Target, the disease resistance protein L6-like from Telopea speciosissima (possibly a single domain of it): MDKDDSLQLFSHHAFRRDQPPGDYLDLSEAMVKTTGGFPLALEVIGSSLYLKEKRVWEGMLKKLQKVSNNDVMERLKISYEALKDEEQQMFLDTACFFIGMDKDIVCHIWDGCGFFSQVGLHALCVRSLVTISEEGELDMHDLLRDLGRNIVRQENIDEPGMRTRIWSQEDVLDVLDTQTVGIEYA

Starting minibinder, 66 residues: QPLSYMFQQAYNLLEILEKKDEEEAIEILRKLKKSSNPTFLEFLSEVVESDDDSEKIKEVLKIVKQ

Folding the sequences together gives this model.
């Protein structure tokens, strides 16, 4: 995207306006620069800053400026890292399992885990990390899905059975063949 | 504990399915099969096989997995 289109897209998500307020213009231009004009990063980073005070904006900018210009996934990870613990779990669950599932069913699963599912899902949607389809189903951009799956993979690259979640058919077969019955529940 | 969280989620889904009639349970599980890789469905199957009280859901899983 060119600079003007990028700023407009960012502003829609950060302010729900076509242009930033004058006192946020310099910060907004700096944020857009850190995204490299990548639309998903503009949306996610913009949404994460909605209704946040300037101190939060400045802290986020410092984090983003430390990331290599070519590392879109590391930028998106900053938005994941800003989530509360149970929101992080709900993000990972969606990326691994629940894309296409009915929101109400998934929220009941999360309620059973002791999560405040409606609040957590709303937070994920406000940040543009998850969307709800017209049919009421969870959806997620492919890069965000890949981010969430990579976060889980990095828990233990070599041993899928030691991770919190397994989503690969090959890994499921390996774990089930190697004594999943012997894995203790916490 | 590895995977214990995932089994907890499978137990929670089983509780939901036990409250549904057979047609509703089939529809929910068909969406799960379509929407995700087979991992969560396989873990639900393991939970159900070890549960004496889940005969309806064992039958529903047979239908969905065909």
């Amino acid at each position: 995207m060119d600079k003007d289109d990028s700023l407009q897209l960012f502003s829609h998500h950060a302010f729900r306006r076509d242009q930033p307020p004058g006192d946020y213009l310099d910060l907004s231009e700096a944020m857009v620069k850190t995204t490299g004009g990548f639309p998903l990063a503009l949306e996610v980073i913009g949404s994460s800053l909605y209704l946040k005070e300037k101190r939060v904006w400045e802290g986020m900018l410092k984090k983003l400026q430390k990331v290599s210009n070519n590392d879109v996934m590391e930028r998106l990870k900053i938005s994941y890292e800003a989530l509360k613990d149970e929101e992080q779990q709900m993000f990972l669950d969606t990326a691994c399992f629940f894309i296409g599932m009915d929101k109400d069913i998934v929220c009941h699963i999360w309620d059973g885990c002791g999560f405040f599912s409606q609040v957590g899902l709303h937070a994920l949607c406000v940040r543009s990390l998850v969307t709800i389809s017209e049919e009421g189903e969870l959806d997620m951009h492919d890069l965000l899905r890949d981010l969430g799956r990579n976060i889980v993979r990095q828990e233990n690259i070599d041993e899928p059975g030691m991770r919190t979640r397994i989503w690969s058919q090959e890994d499921v077969l390996d774990v089930l063949d190697t004594q999943t019955v012997g894995i203790e529940y916490a | 504990q590895p995977l214990s969280y995932m089994f907890q989620q499978a137990y929670n889904l089983l509780e939901i399915l036990e409250k549904k009639d057979e047609e509703e349970a089939i529809e929910i599980l068909r969406k799960l099969k379509k929407s995700s890789n087979p991992t969560f469905l396989e873990f639900l199957s393991e939970v159900v096989e070890s549960d004496d009280d889940s005969e309806k859901i064992k039958e529903v899983l047979k239908i969905v997995k065909q």

The site combined a largely hydrophobic patch on the target (F97, F98, I105, I109) with the acidic D93 and a stretch running from M162 to L176. The starting binder laid helix 1 across D93, F97 and I109, helix 2 against M101 and I105, and the following loop and helix 3 along W167, V172 and L176. All structures and effects described here were computed, and none was measured experimentally. Each candidate was built on the running best and compared with it.

The first candidate modeled was L13Q+E42K, and it appeared to impair binding severely. The binder's L13 had rested on the target's I109, while E42 had only grazed the target's V172. The variant could not be placed on the target with confidence, so there were no new contacts to read. Putting a polar amide against isoleucine may have been costly, but the charge reversal could also have contributed.

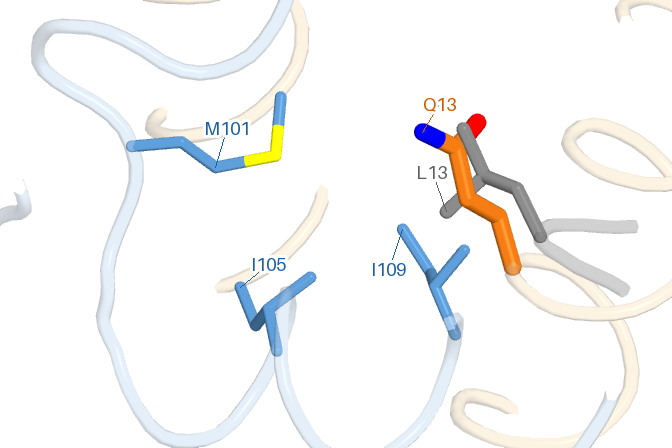
L13Q near the target's M101, I105 and I109, with the old side chain in gray, the new one in orange and target residues in blue. Dashes in these pictures mark polar contacts in a single prediction; a bond that most other predictions lack is treated as absent in the text.

When Q1S+S4A was modeled, the complex was stabilized, and this became the running best. Neither N-terminal position held a steady contact with the target before or after. The binder's L3 and T39 even lost hydrogen bonds to the backbone of the target's R163 and W167, so the contacts did not explain the gain. Alanine may have suited the start of helix 1, though the pair was never separated.

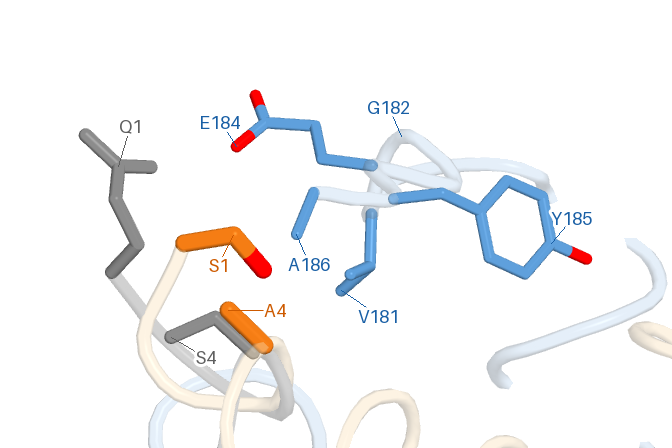
Q1S+S4A, shown with the target's V181, E184 and Y185.

The P2R variant brought no predicted gain or loss and was set aside. Proline in the binder's opening loop had leaned on the target's M162. Arginine kept that contact, hydrogen-bonded to the M162 backbone and reached the neighboring R163, while the binder's F7 picked up the target's V181. Extra contacts from a flexible terminus may have been worth too little to matter.

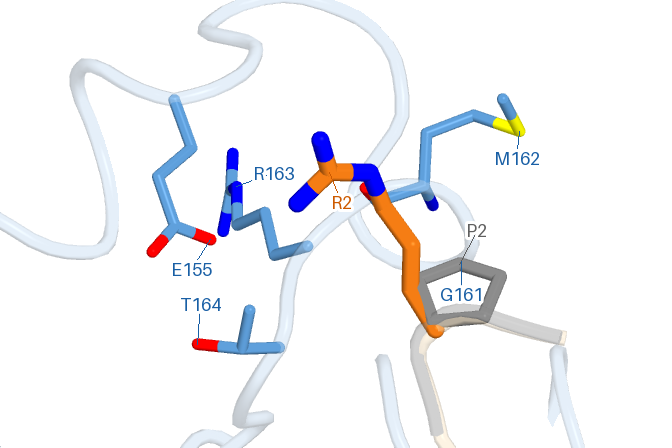
P2R beside the target's M162 and R163.

Modeling E46Y appeared to leave binding unaffected, so glutamate stayed. Both side chains lay against the target's L176 from helix 3, and the binder's F7 gained a contact with the target's Y185. An aromatic ring might seem a better partner for leucine, but the methylenes of glutamate apparently served just as well.

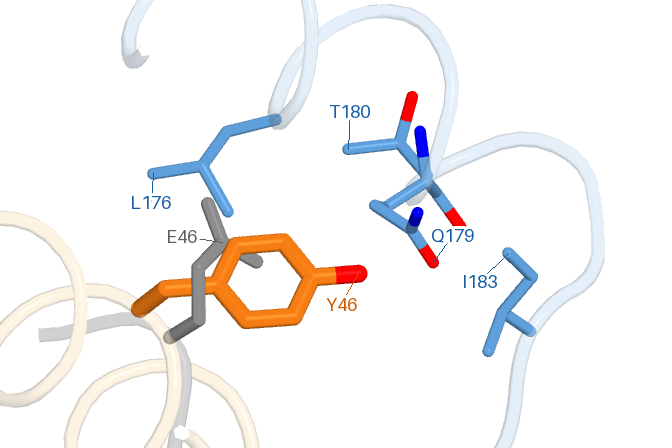
E46Y next to the target's L176 and Q179.

With Q8D, the modeled complex was destabilized, and the substitution was discarded. Glutamine on helix 1 had just brushed the target's G112 and C113, and the shorter aspartate had no lasting contact. So small a loss hardly explained the result. Aspartate's poor helix propensity or its added charge may have mattered more.

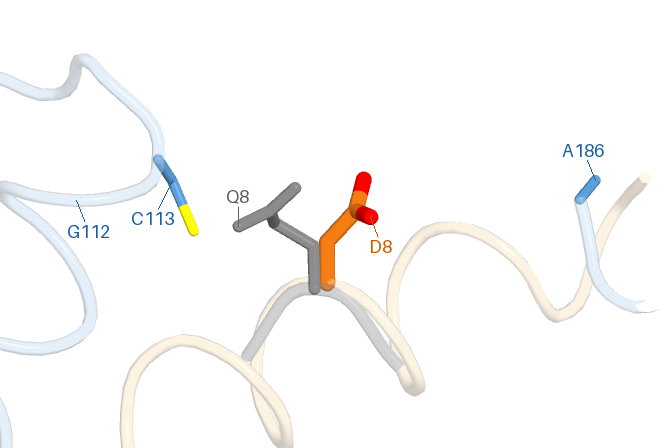
Q8D with the target's G112 and C113.

The I28R variant was one to drop, with weaker predicted binding. Isoleucine on helix 2 had packed against the target's I105, whereas arginine formed a salt bridge with the target's D102 instead. The binder's N37 and F40 also lost their packing on the target's W167 and F97. An ion pair, which competes with water, was probably poor compensation for those contacts.

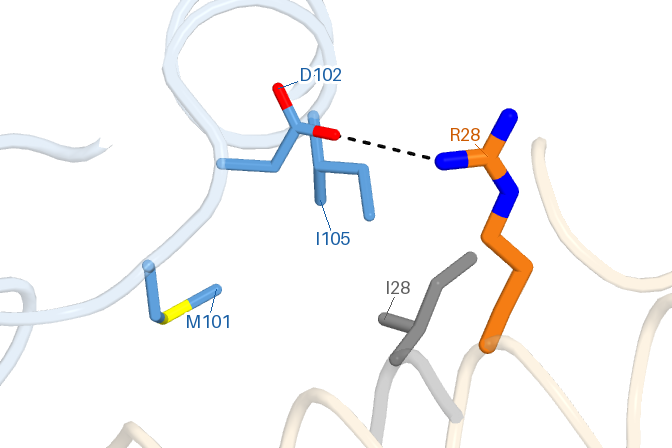
I28R among the target's M101, D102 and I105.

Next came L3I, which appeared to make no difference to binding and was not retained. Leucine in the opening loop had touched the target's I166. Isoleucine met V175 and Q179 instead, and the binder's M6 took over the I166 contact. This looked like an even exchange between similar hydrophobic side chains.

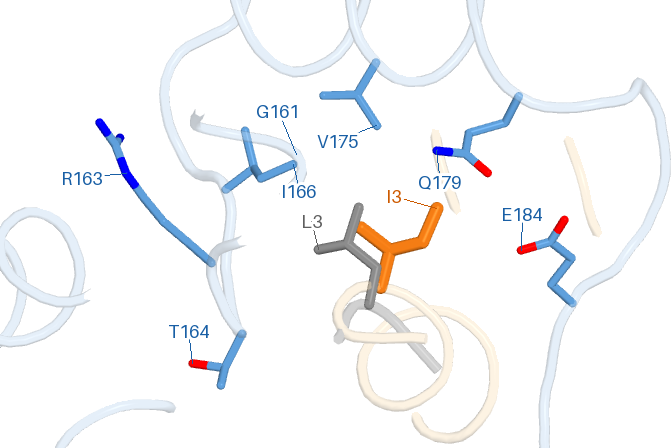
L3I with the target's I166, V175 and Q179.

When Y5H was modeled, the complex became more stable, and histidine joined the running best. Tyrosine on helix 1 had hydrogen-bonded to the target's D93 and packed on D93, F115 and R165. Histidine kept the hydrogen bond and the F115 contact, with C113 as its other packing partner. Nearby, the binder's Q8 reached the target's C113 and Q9 reached F98. On helix 3, T39 moved its hydrogen bond from the target's I166 backbone to that of W167, and E42 left V172. The smaller ring plausibly let helix 1 settle better while still satisfying the aspartate.

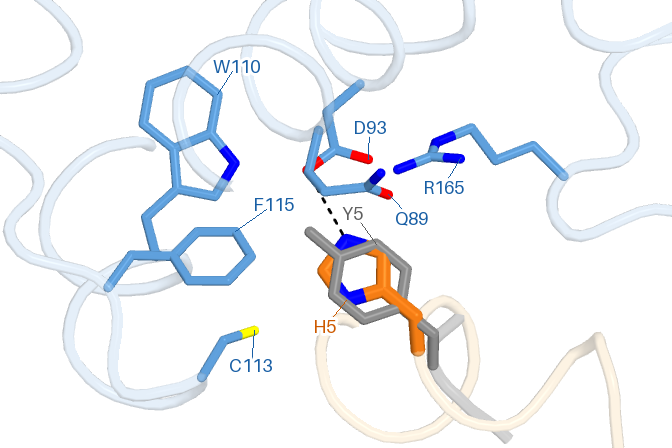
Y5H near the target's D93, C113, F115 and R165.

The N12A variant was predicted to bind worse and was dropped. Asparagine on helix 1 had hydrogen-bonded to the backbone of the target's I109 and G112 and packed against both. Alanine retained only the I109 packing, and other contacts shifted in both directions. Exposed backbone groups need polar partners, so the loss of the amide was the likely cause.

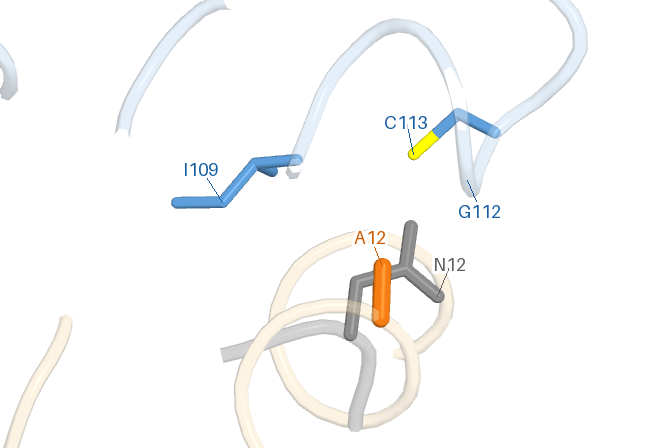
N12A facing the target's I109 and G112.

The pair L3A+F7Y appeared to impair binding in the model and was not kept. The binder's L3 had sat on the target's I166, but alanine only skimmed R163 and Q179. The binder's F7 had packed on the target's L176 and Y185, and tyrosine traded this for a hydrogen bond to Q179. Although the binder's H5 gained a hydrogen bond to the target's R165, both substitutions gave up hydrophobic contact, and either could have been responsible.

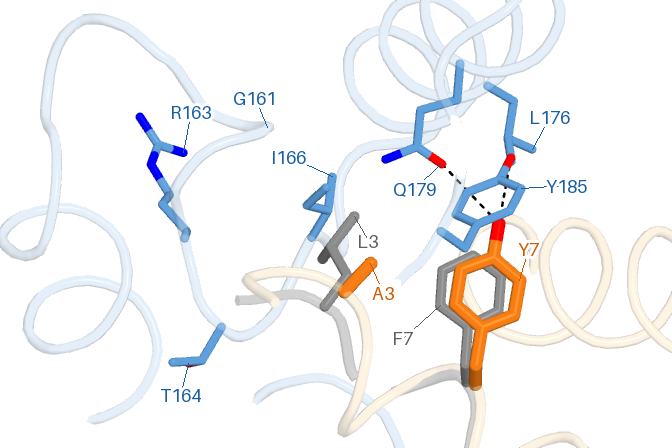
L3A+F7Y with the target's I166, L176, Q179 and Y185.

When H5F+E46R was modeled, the complex was destabilized, leaving the running best unchanged. Phenylalanine had no donor to replace histidine's hydrogen bond to the target's D93, and it lost steady contact altogether. The binder's Q9 also came off the target's F98. Arginine at 46 kept the target's L176 and added a salt bridge with D177. The contacts pointed toward position 5 as the problem, although H5F was never tried alone.

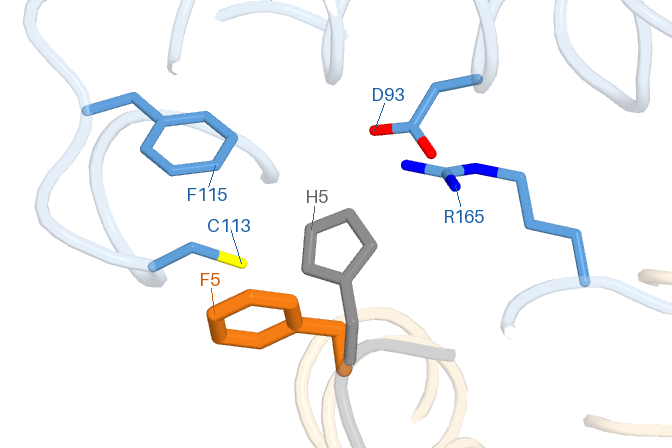
H5F beside the target's D93, C113 and F115.

The Q9L variant was a keeper, predicted to bind better, and became the running best. Glutamine on helix 1 had hydrogen-bonded to the target's D93 while packing on F98 and I109. Leucine gave up that bond but packed on D93, F97, F98 and I109, probably a better match for this mostly nonpolar pocket. The binder's H5 still supplied a hydrogen bond to D93, and its S36 gained one to the target's R149, while H5 and Q8 moved off the target's C113.

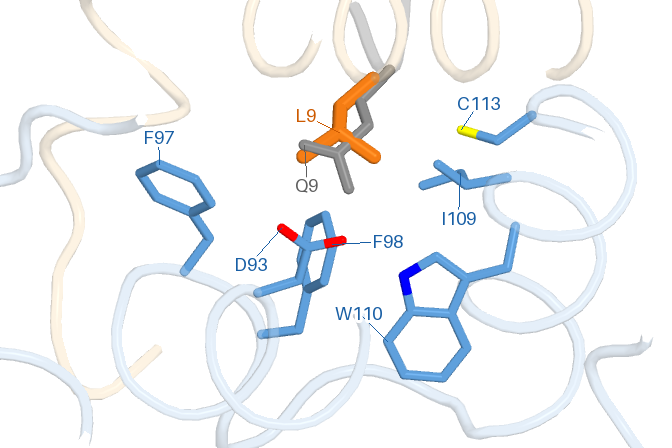
Q9L among the target's D93, F97, F98 and I109.

In the next model, S36L appeared to weaken binding, so serine remained. From the loop between helices 2 and 3, serine had touched the target's I99 and hydrogen-bonded to R149. Leucine made only glancing contact with R149, and the binder's K31 lost its salt bridge to the target's D102. A small hydroxyl evidently suited the arginine better than a bulky hydrocarbon did.

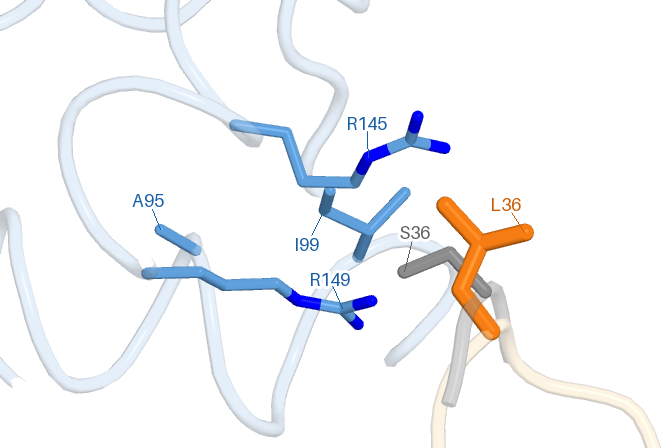
S36L near the target's I99 and R149.

With L9E+N37L, the modeled complex was greatly destabilized, and both substitutions were discarded. Glutamate kept the target's F98 and I109 and hydrogen-bonded to W110, but it lost F97 and brought a negative charge close to D93. In the binder's loop, N37 had hydrogen-bonded to the backbone of the target's C96 and W167, whereas leucine merely packed on F97. The binder's T39 lost its bonds to the target's W167 and Q169 backbone too. Charge repulsion and the broken hydrogen-bond network were both plausible causes, and their shares could not be separated.

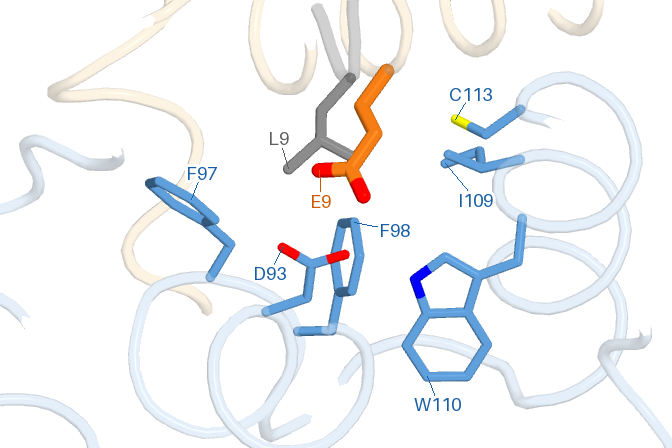
L9E with the target's D93, F97, F98 and W110.

The L9Y variant was another to drop, as it was predicted to bind worse. Tyrosine hydrogen-bonded to the target's D93 and kept I109, but it packed toward W110 and C113 in place of leucine's F97 and F98. The binder's H5 lost its hold on the target's D93 and F115. The larger ring seemed to miss the hydrophobic pocket and compete with histidine for the aspartate.

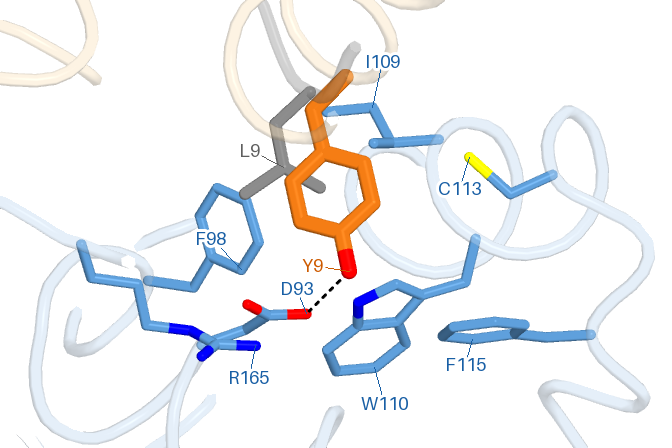
L9Y with the target's D93, F98, W110 and F115.

The best design overall carried Q1S+S4A+Y5H+Q9L. It had a confidently modeled interface and was predicted to bind far better than the starting binder.

Final sequence: SPLAHMFQLAYNLLEILEKKDEEEAIEILRKLKKSSNPTFLEFLSEVVESDDDSEKIKEVLKIVKQ

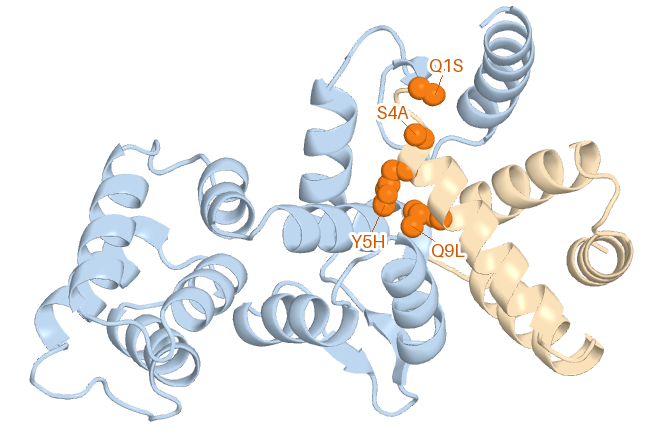
The whole final complex, with the target in pale blue, the binder in pale orange and the side chains that differ from the start as orange spheres.

For this target, the predictions favored a hydrophobic center edged by well-placed polar groups. On binder helix 1, that meant leucine at 9 against the target's F97, F98 and I109, a compact hydrogen-bonding ring at 5 for D93, and asparagine at 12 for the backbone around I109. Isoleucine at 28 was preferred against the target's I105, and serine at 36 beside R149. The binder's M6, L13, I16 and F40 supplied further packing, and N37 and T39 bonded to the target's backbone around W167, though none of these was varied alone. Positions 2, 3 and 46 tolerated the single substitutions tried without benefit.

The predictions argued against aspartate at 8, tyrosine at 9, and replacing the polar side chains at 12 or 36 with nonpolar ones. Less certainly, since the evidence came from paired substitutions, they disfavored an acid near the target's D93 and the loss of hydrogen bonding at binder positions 5 and 37. A new salt bridge or hydrogen bond was generally a poor trade when it cost hydrophobic packing.